User: The target is an ACB domain-containing protein: MSLDNRFQKVADEIRRLKTKPDDEDLLEIYGLYKQATMGDINRDRSLLSIEDLKGRAKWEAWHLMKGIKQDEAKEQYIYKAQKLIEEIGLK
The starting binder is this nanobody: QVQLQESGGGLVQAGGSLRLSCVASGRTASSYSMVWFRQAPGKERKFVAAIVGGFIFYAESVKGRFTISRDNAKNTVHLQMNSLKPEDTAVYYCHSFSVADPEGYWGKGTQVTVSS

Predicted complex (target, then binder):
């Protein structure tokens, strides 16, 4: 199975987890997904309100992945997603 | 349901320190993000500090003076407040949410009073 097919398979499966992962895991998988599909974050941190805590955390999670090549981010996403699936289970 | 209880408030002189605690019961606090807000009399609640998924944010007015931390074993988040000023006087509220959920949970608050 190609890298892209493996990536898409786990991305579909992540939506079917039995329970929601911890916020730390959710933000990591979000950052890897954005890096894998869009590459380096190319938006300056907007002047988000300090109270937009979710948006700020999502920005930081993607920013942490800066410099990781898209195919490498796909591999890391697959690894992290498979760990979550193993730990939580699918519906 | 998650229930939140703040503690550690009180009266302290300017320049002093206090350590607030927020204990979560019900679901574990490690799955949720935790935020401190404060509300002075007659004013709106204002953001103070947060742990969101492992990222830490501070309001500019408290940077360098306040430190937020989490003790997952005790389902507790702390706010260490140093170099307190009279303008820090407020009721401090603990708030818990998940990045995936539309709503969160609030504690009842703890009073902090900083005298000159």
How does it sit on the target?

Expert: All structures and outcomes here are computed, and none has been tested in the lab. Numbering is sequential along each chain, not an antibody scheme.

The binder's CDR1 residues S31 and S33 hydrogen-bond to target D22 and D23. Its V35, F47 and CDR2 cover a helical patch around target L53 and A57. CDR3 reaches target K20, D23, L26, L27 and K54.

User: The first trial is S to R at position 31, in CDR1. What happens?

Expert: This mutation is predicted to boost binding, and the variant becomes the working design. Serine hydrogen-bonds to target D22. Arginine lies against that acid, forms a salt bridge with it and hydrogen-bonds to the backbone of target K20, while keeping the backbone bond to D23. Its length and positive charge probably suit this acidic stretch.

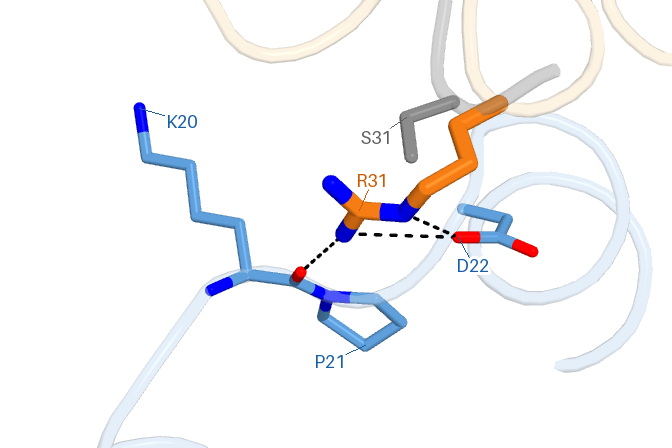
S to R at position 31 is shown near target K20, P21 and D22, with the old side chain gray, the new one orange and target residues blue. Each close-up shows one of several predicted models, with close polar atoms joined by dashes; the discussion ignores those that don't recur across predictions.

User: What about S to D at position 33, also in CDR1?

Expert: Predicted binding is far worse. Serine hydrogen-bonds to target D23, whereas aspartate loses those bonds and puts one negative charge beside another. The likely repulsion may also explain why binder R31 loses its bonds to the target backbone.

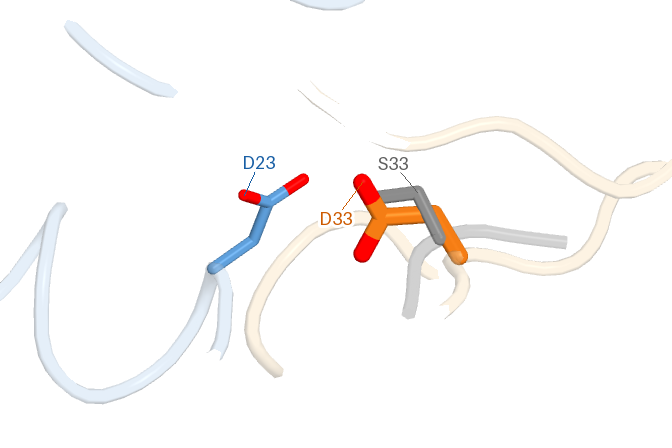
S to D at position 33 is shown with target D23.

User: And G to S at position 53 with F to W at position 57, both in CDR2?

Expert: Together they are predicted to diminish binding sharply. Position 53 only grazes the target either way. Binder F57 rests on target L53, R56, A57 and E60; tryptophan gives up E60 and reaches I50, hydrogen-bonding to its backbone. Binder R31 and S33 also lose hydrogen bonds. The larger ring may shift the fit, but neither mutation is tested alone.

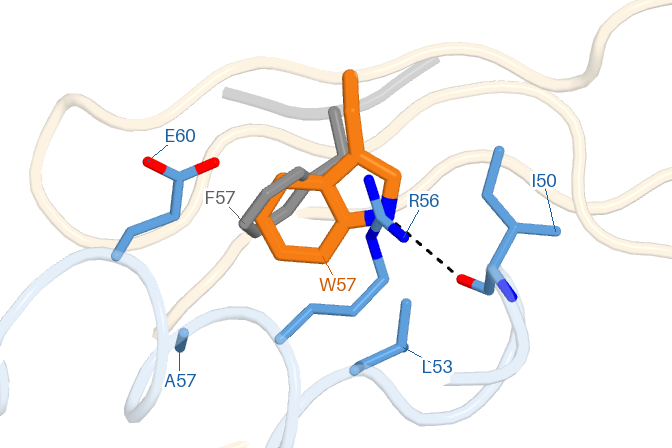
F to W at position 57 is shown among target I50, L53, R56, A57 and E60.

User: What comes of R to Y at position 31 with F to K at position 55?

Expert: The pair is predicted to bind much worse, and the variant cannot be placed reliably, so its contacts are unknown. It removes the arginine's salt bridge to target D22 and a CDR2 ring that covers target L27, A57, E60, A61 and L64. Lysine seems ill suited to that largely nonpolar patch, though either mutation could be responsible.

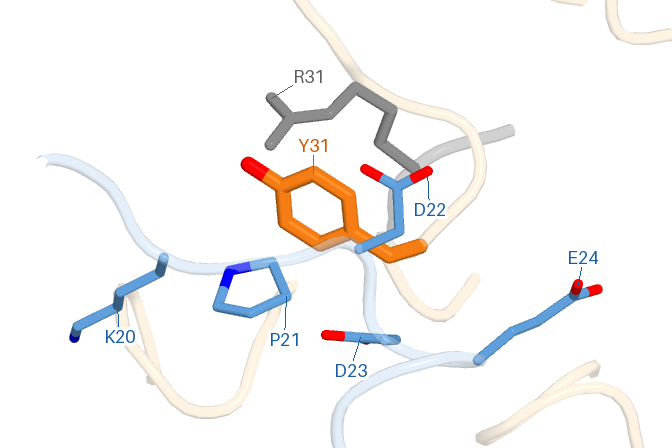
R to Y at position 31 is shown near target K20 to E24, with the variant laid onto the earlier design's pose.

User: How about R to Q at position 31 with S to T at position 33?

Expert: These are predicted to diminish binding greatly. Glutamine still touches target D22 but lacks arginine's salt bridge and backbone bonds. Threonine keeps serine's hydrogen bonds to target D23. The visible losses are mainly at 31, but threonine's extra methyl cannot be ruled out as a cause.

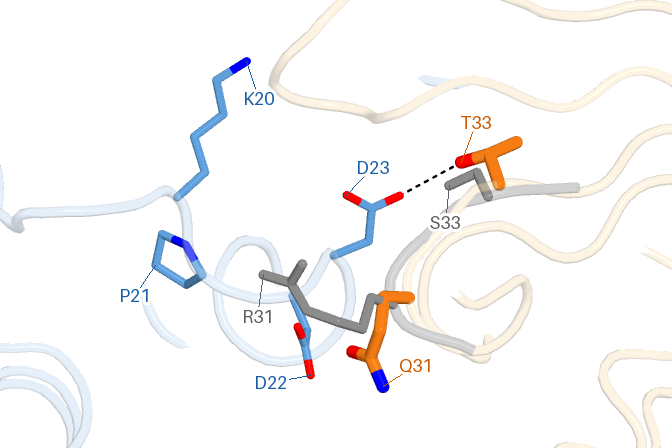
R to Q at position 31 and S to T at position 33 are shown beside target K20 to D23.

User: What does V to K at position 99, in CDR3, do?

Expert: The variant is predicted to bind far worse, with no dependable placement on the target. Valine nestles against target D23, L26 and L27 and makes a backbone hydrogen bond to D23. A long, charged lysine probably fits poorly against those leucines.

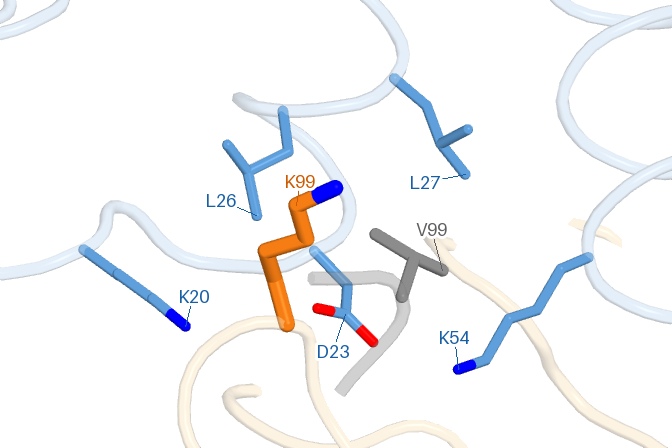
V to K at position 99 is shown among target K20, D23, L26, L27 and K54, with the variant laid onto the earlier design's pose.

User: And V to F at position 52 with P to K at position 102?

Expert: That combination is predicted to diminish binding. In CDR2, valine touches target A57, and phenylalanine adds L53 and R56. However, binder A50 loses target L53 and binder F55 loses target A57, so the ring may crowd its neighbours. Position 102 in CDR3 only skims target K54 in both forms, and its share is unknown.

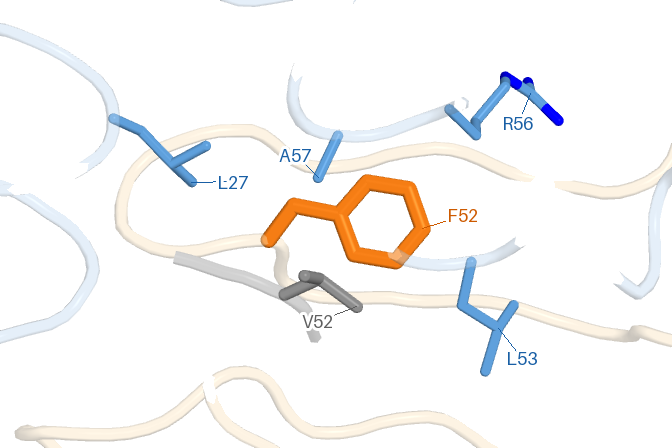
V to F at position 52 is shown with target L27, L53, R56 and A57.

User: What about G to R at position 54 with F to I at position 97?

Expert: This variant is predicted to bind better and becomes the working design. Position 54 in CDR2 hardly meets target E24 either way, and isoleucine in CDR3 leans on target K54 as phenylalanine does. Elsewhere, binder S33 loses a backbone bond to target D23, but framework K74 gains salt bridges to target D22 and E24, and binder S98 gains a backbone bond to target K54. A small resettling may explain the gain, which cannot be assigned to either mutation.

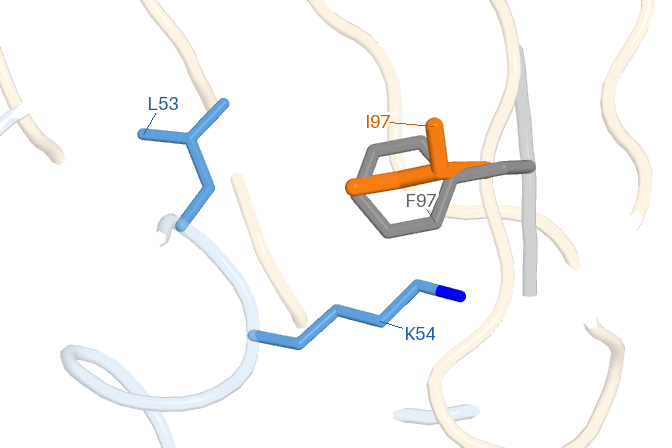
F to I at position 97 is shown beside target L53 and K54.

User: How does T to S at position 28 with V to I at position 52 fare?

Expert: The pair is predicted to boost binding, and both mutations join the working design. Position 28 in CDR1 has no lasting target contact before or after. Isoleucine keeps valine's contact with target A57 and adds L53. It plausibly fills space without a ring's bulk, although its effect is not isolated.

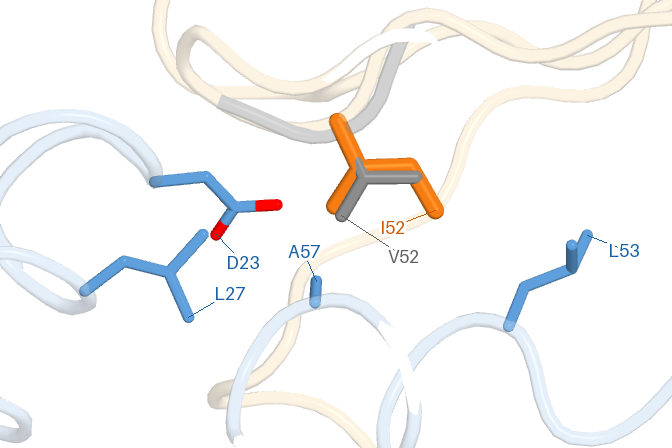
V to I at position 52 is shown with target D23, L27, L53 and A57.

User: What about R to Y at position 31 on its own?

Expert: Tyrosine is predicted to diminish binding. In the current working design, arginine lies along target K20, P21 and D22, with a backbone bond to D23. Tyrosine keeps only the D22 contact, and binder A100 loses its backbone bond to target K20. A rigid ring seems unable to follow this loop as arginine does.

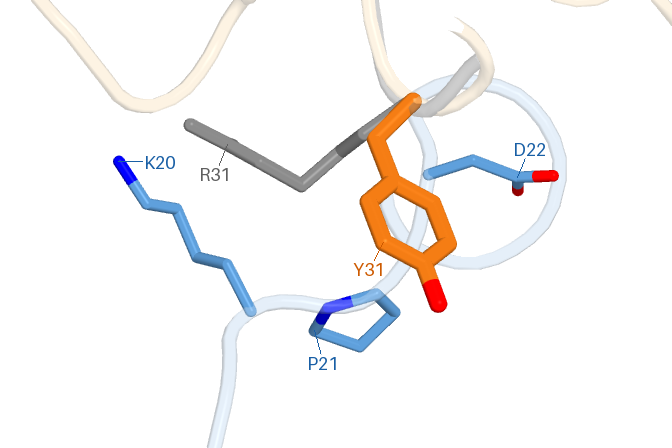
R to Y at position 31 is shown against target K20, P21 and D22.

User: And R to V at position 31 with D to N at position 101?

Expert: Predicted binding is much worse. Valine scarcely reaches the loop that arginine covers. In CDR3, asparagine keeps the backbone bond to target K54 but trades aspartate's salt bridge with target K20 for a hydrogen bond. Binder K74 loses its salt bridges too. Both lost reach and lost charge could contribute.

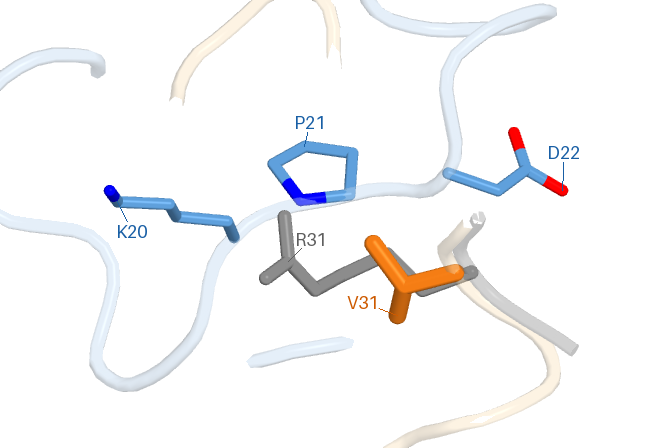
R to V at position 31 is shown near target K20, P21 and D22.

User: What happens with R to S at position 31, the starting residue?

Expert: The reversal is predicted to bind worse. Serine hydrogen-bonds to target K20 and touches D22, but loses P21 and the backbone bond to D23. Binder K74's salt bridges and A100's backbone bond also go, suggesting that arginine steadies contacts beyond its own.

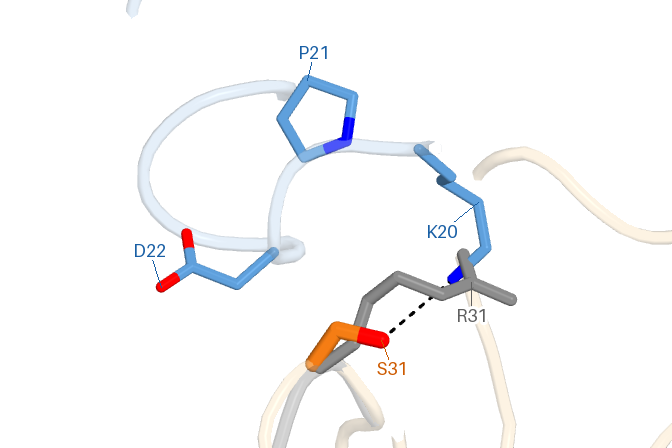
R to S at position 31 is shown next to target K20, P21 and D22.

User: How about F to D at position 57?

Expert: A large drop in binding is predicted. Aspartate forms a salt bridge with target R56 but gives up the ring's spread over target L53, R56, A57 and E60. Binder F55 also slips off target L27, A61 and L64. The charge pair apparently cannot replace that nonpolar cover.

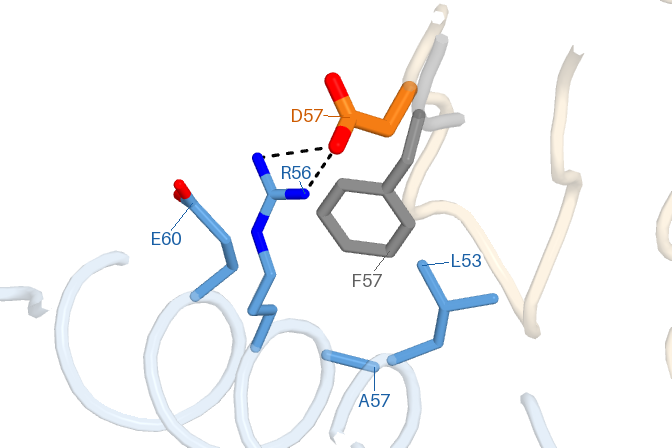
F to D at position 57 is shown with target L53, R56, A57 and E60.

User: And F to Y at position 57?

Expert: This mutation is predicted to diminish binding. Tyrosine hydrogen-bonds to target E60 but loses phenylalanine's close packing, and binder I52 loses target L53. Accommodating the hydroxyl may pull the ring off the helix.

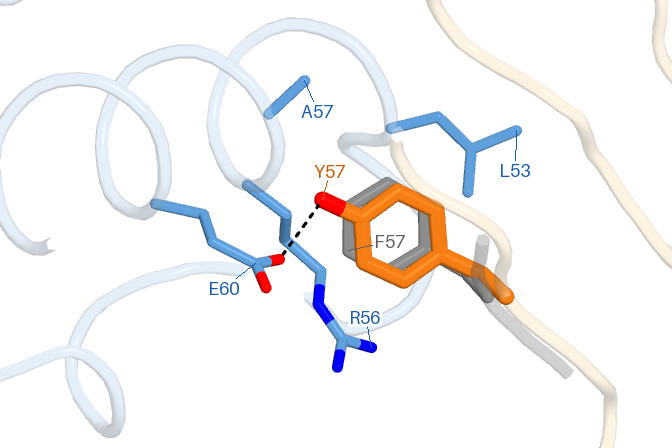
F to Y at position 57 is shown beside target L53, R56, A57 and E60.

User: What does A to Y at position 100, in CDR3, do?

Expert: With tyrosine, the design is predicted to bind worse. The backbone bond to target K20 stays, while the side chain trades K20 for target L26 and K58. Binder V99 loses target L26, and binder F55 loses target A57 and L64, so the added bulk probably displaces existing contacts.

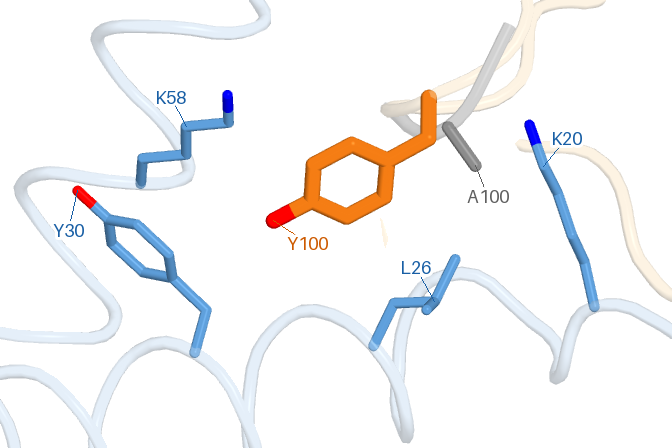
A to Y at position 100 is shown among target K20, L26, Y30 and K58.

User: What about S to T at position 33 with I to V at position 97?

Expert: They are predicted to diminish binding severely. Threonine keeps the hydrogen bond to target D23 and adds a backbone one, but the shorter valine loses target K54. Binder R31 comes away from target K20 and P21. Some contacts are gained elsewhere, so the size of the drop is not fully explained, and the blame cannot be divided.

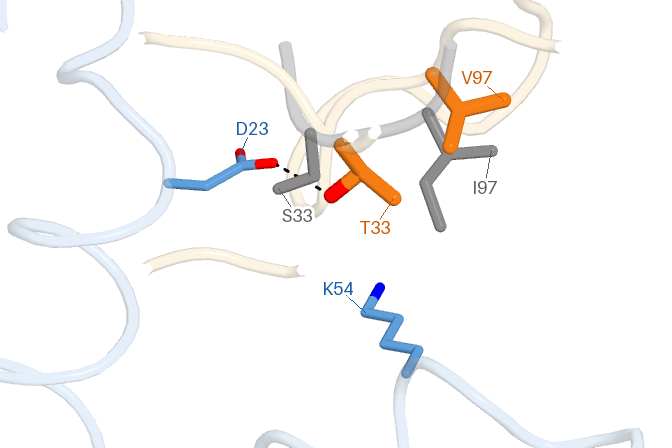
S to T at position 33 and I to V at position 97 are shown with target D23 and K54.

User: And Y to T at position 58, in CDR2?

Expert: Predicted binding is essentially unchanged, and the working design keeps tyrosine. Neither residue holds a contact with the target, which probably explains the tolerance.

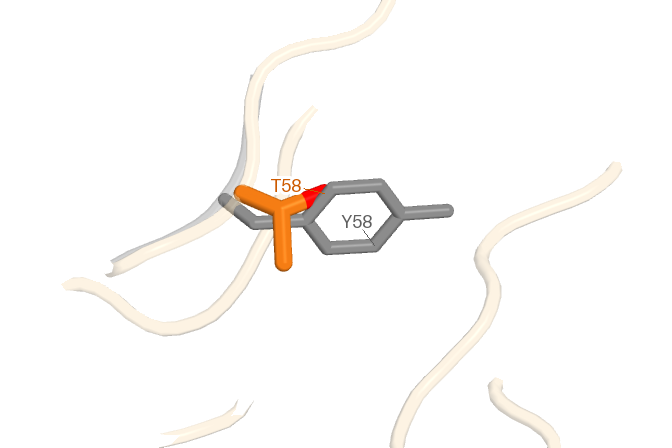
Y to T at position 58 is shown with no target residue close enough to draw.

User: Which design is best overall, and what does this target want?

Expert: The best carries S28, R31, I52, R54 and I97: QVQLQESGGGLVQAGGSLRLSCVASGRSASRYSMVWFRQAPGKERKFVAAIIGRFIFYAESVKGRFTISRDNAKNTVHLQMNSLKPEDTAVYYCHSISVADPEGYWGKGTQVTVSS
It is predicted to bind far better than the start, with a confidently modelled interface.

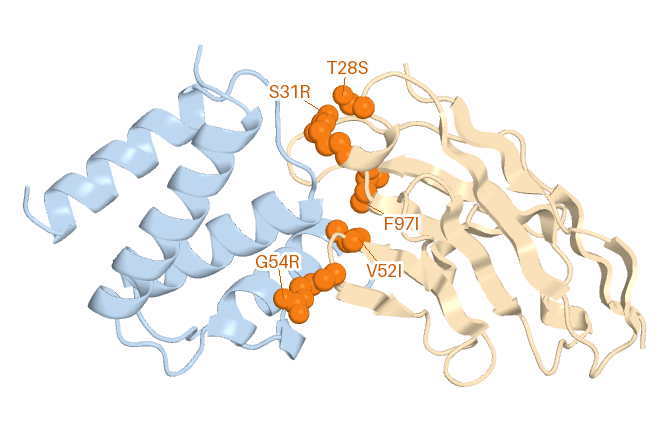
The whole final complex shows the target in pale blue, the binder in pale orange and side chains that differ from the start as orange spheres.

Along target K20 to E24, the predictions favor arginine at binder position 31 and a small hydrogen-bonding serine at 33. Binder K74 and D101 supply complementary charges, though neither is tested alone.

Over target L26, L27 and the helix from L53 to L64, they favor well-fitted nonpolar side chains: phenylalanine at binder 57, valine at 99 and a small alanine at 100. Phenylalanine at 55 and isoleucine at 52 and 97 also fit, on evidence from paired mutations only.

They disfavor an acid facing target D23, charges at binder 57 or 99, and extra bulk that displaces neighbours. Here a new hydrogen bond or salt bridge is not predicted to help when it costs the packing around it.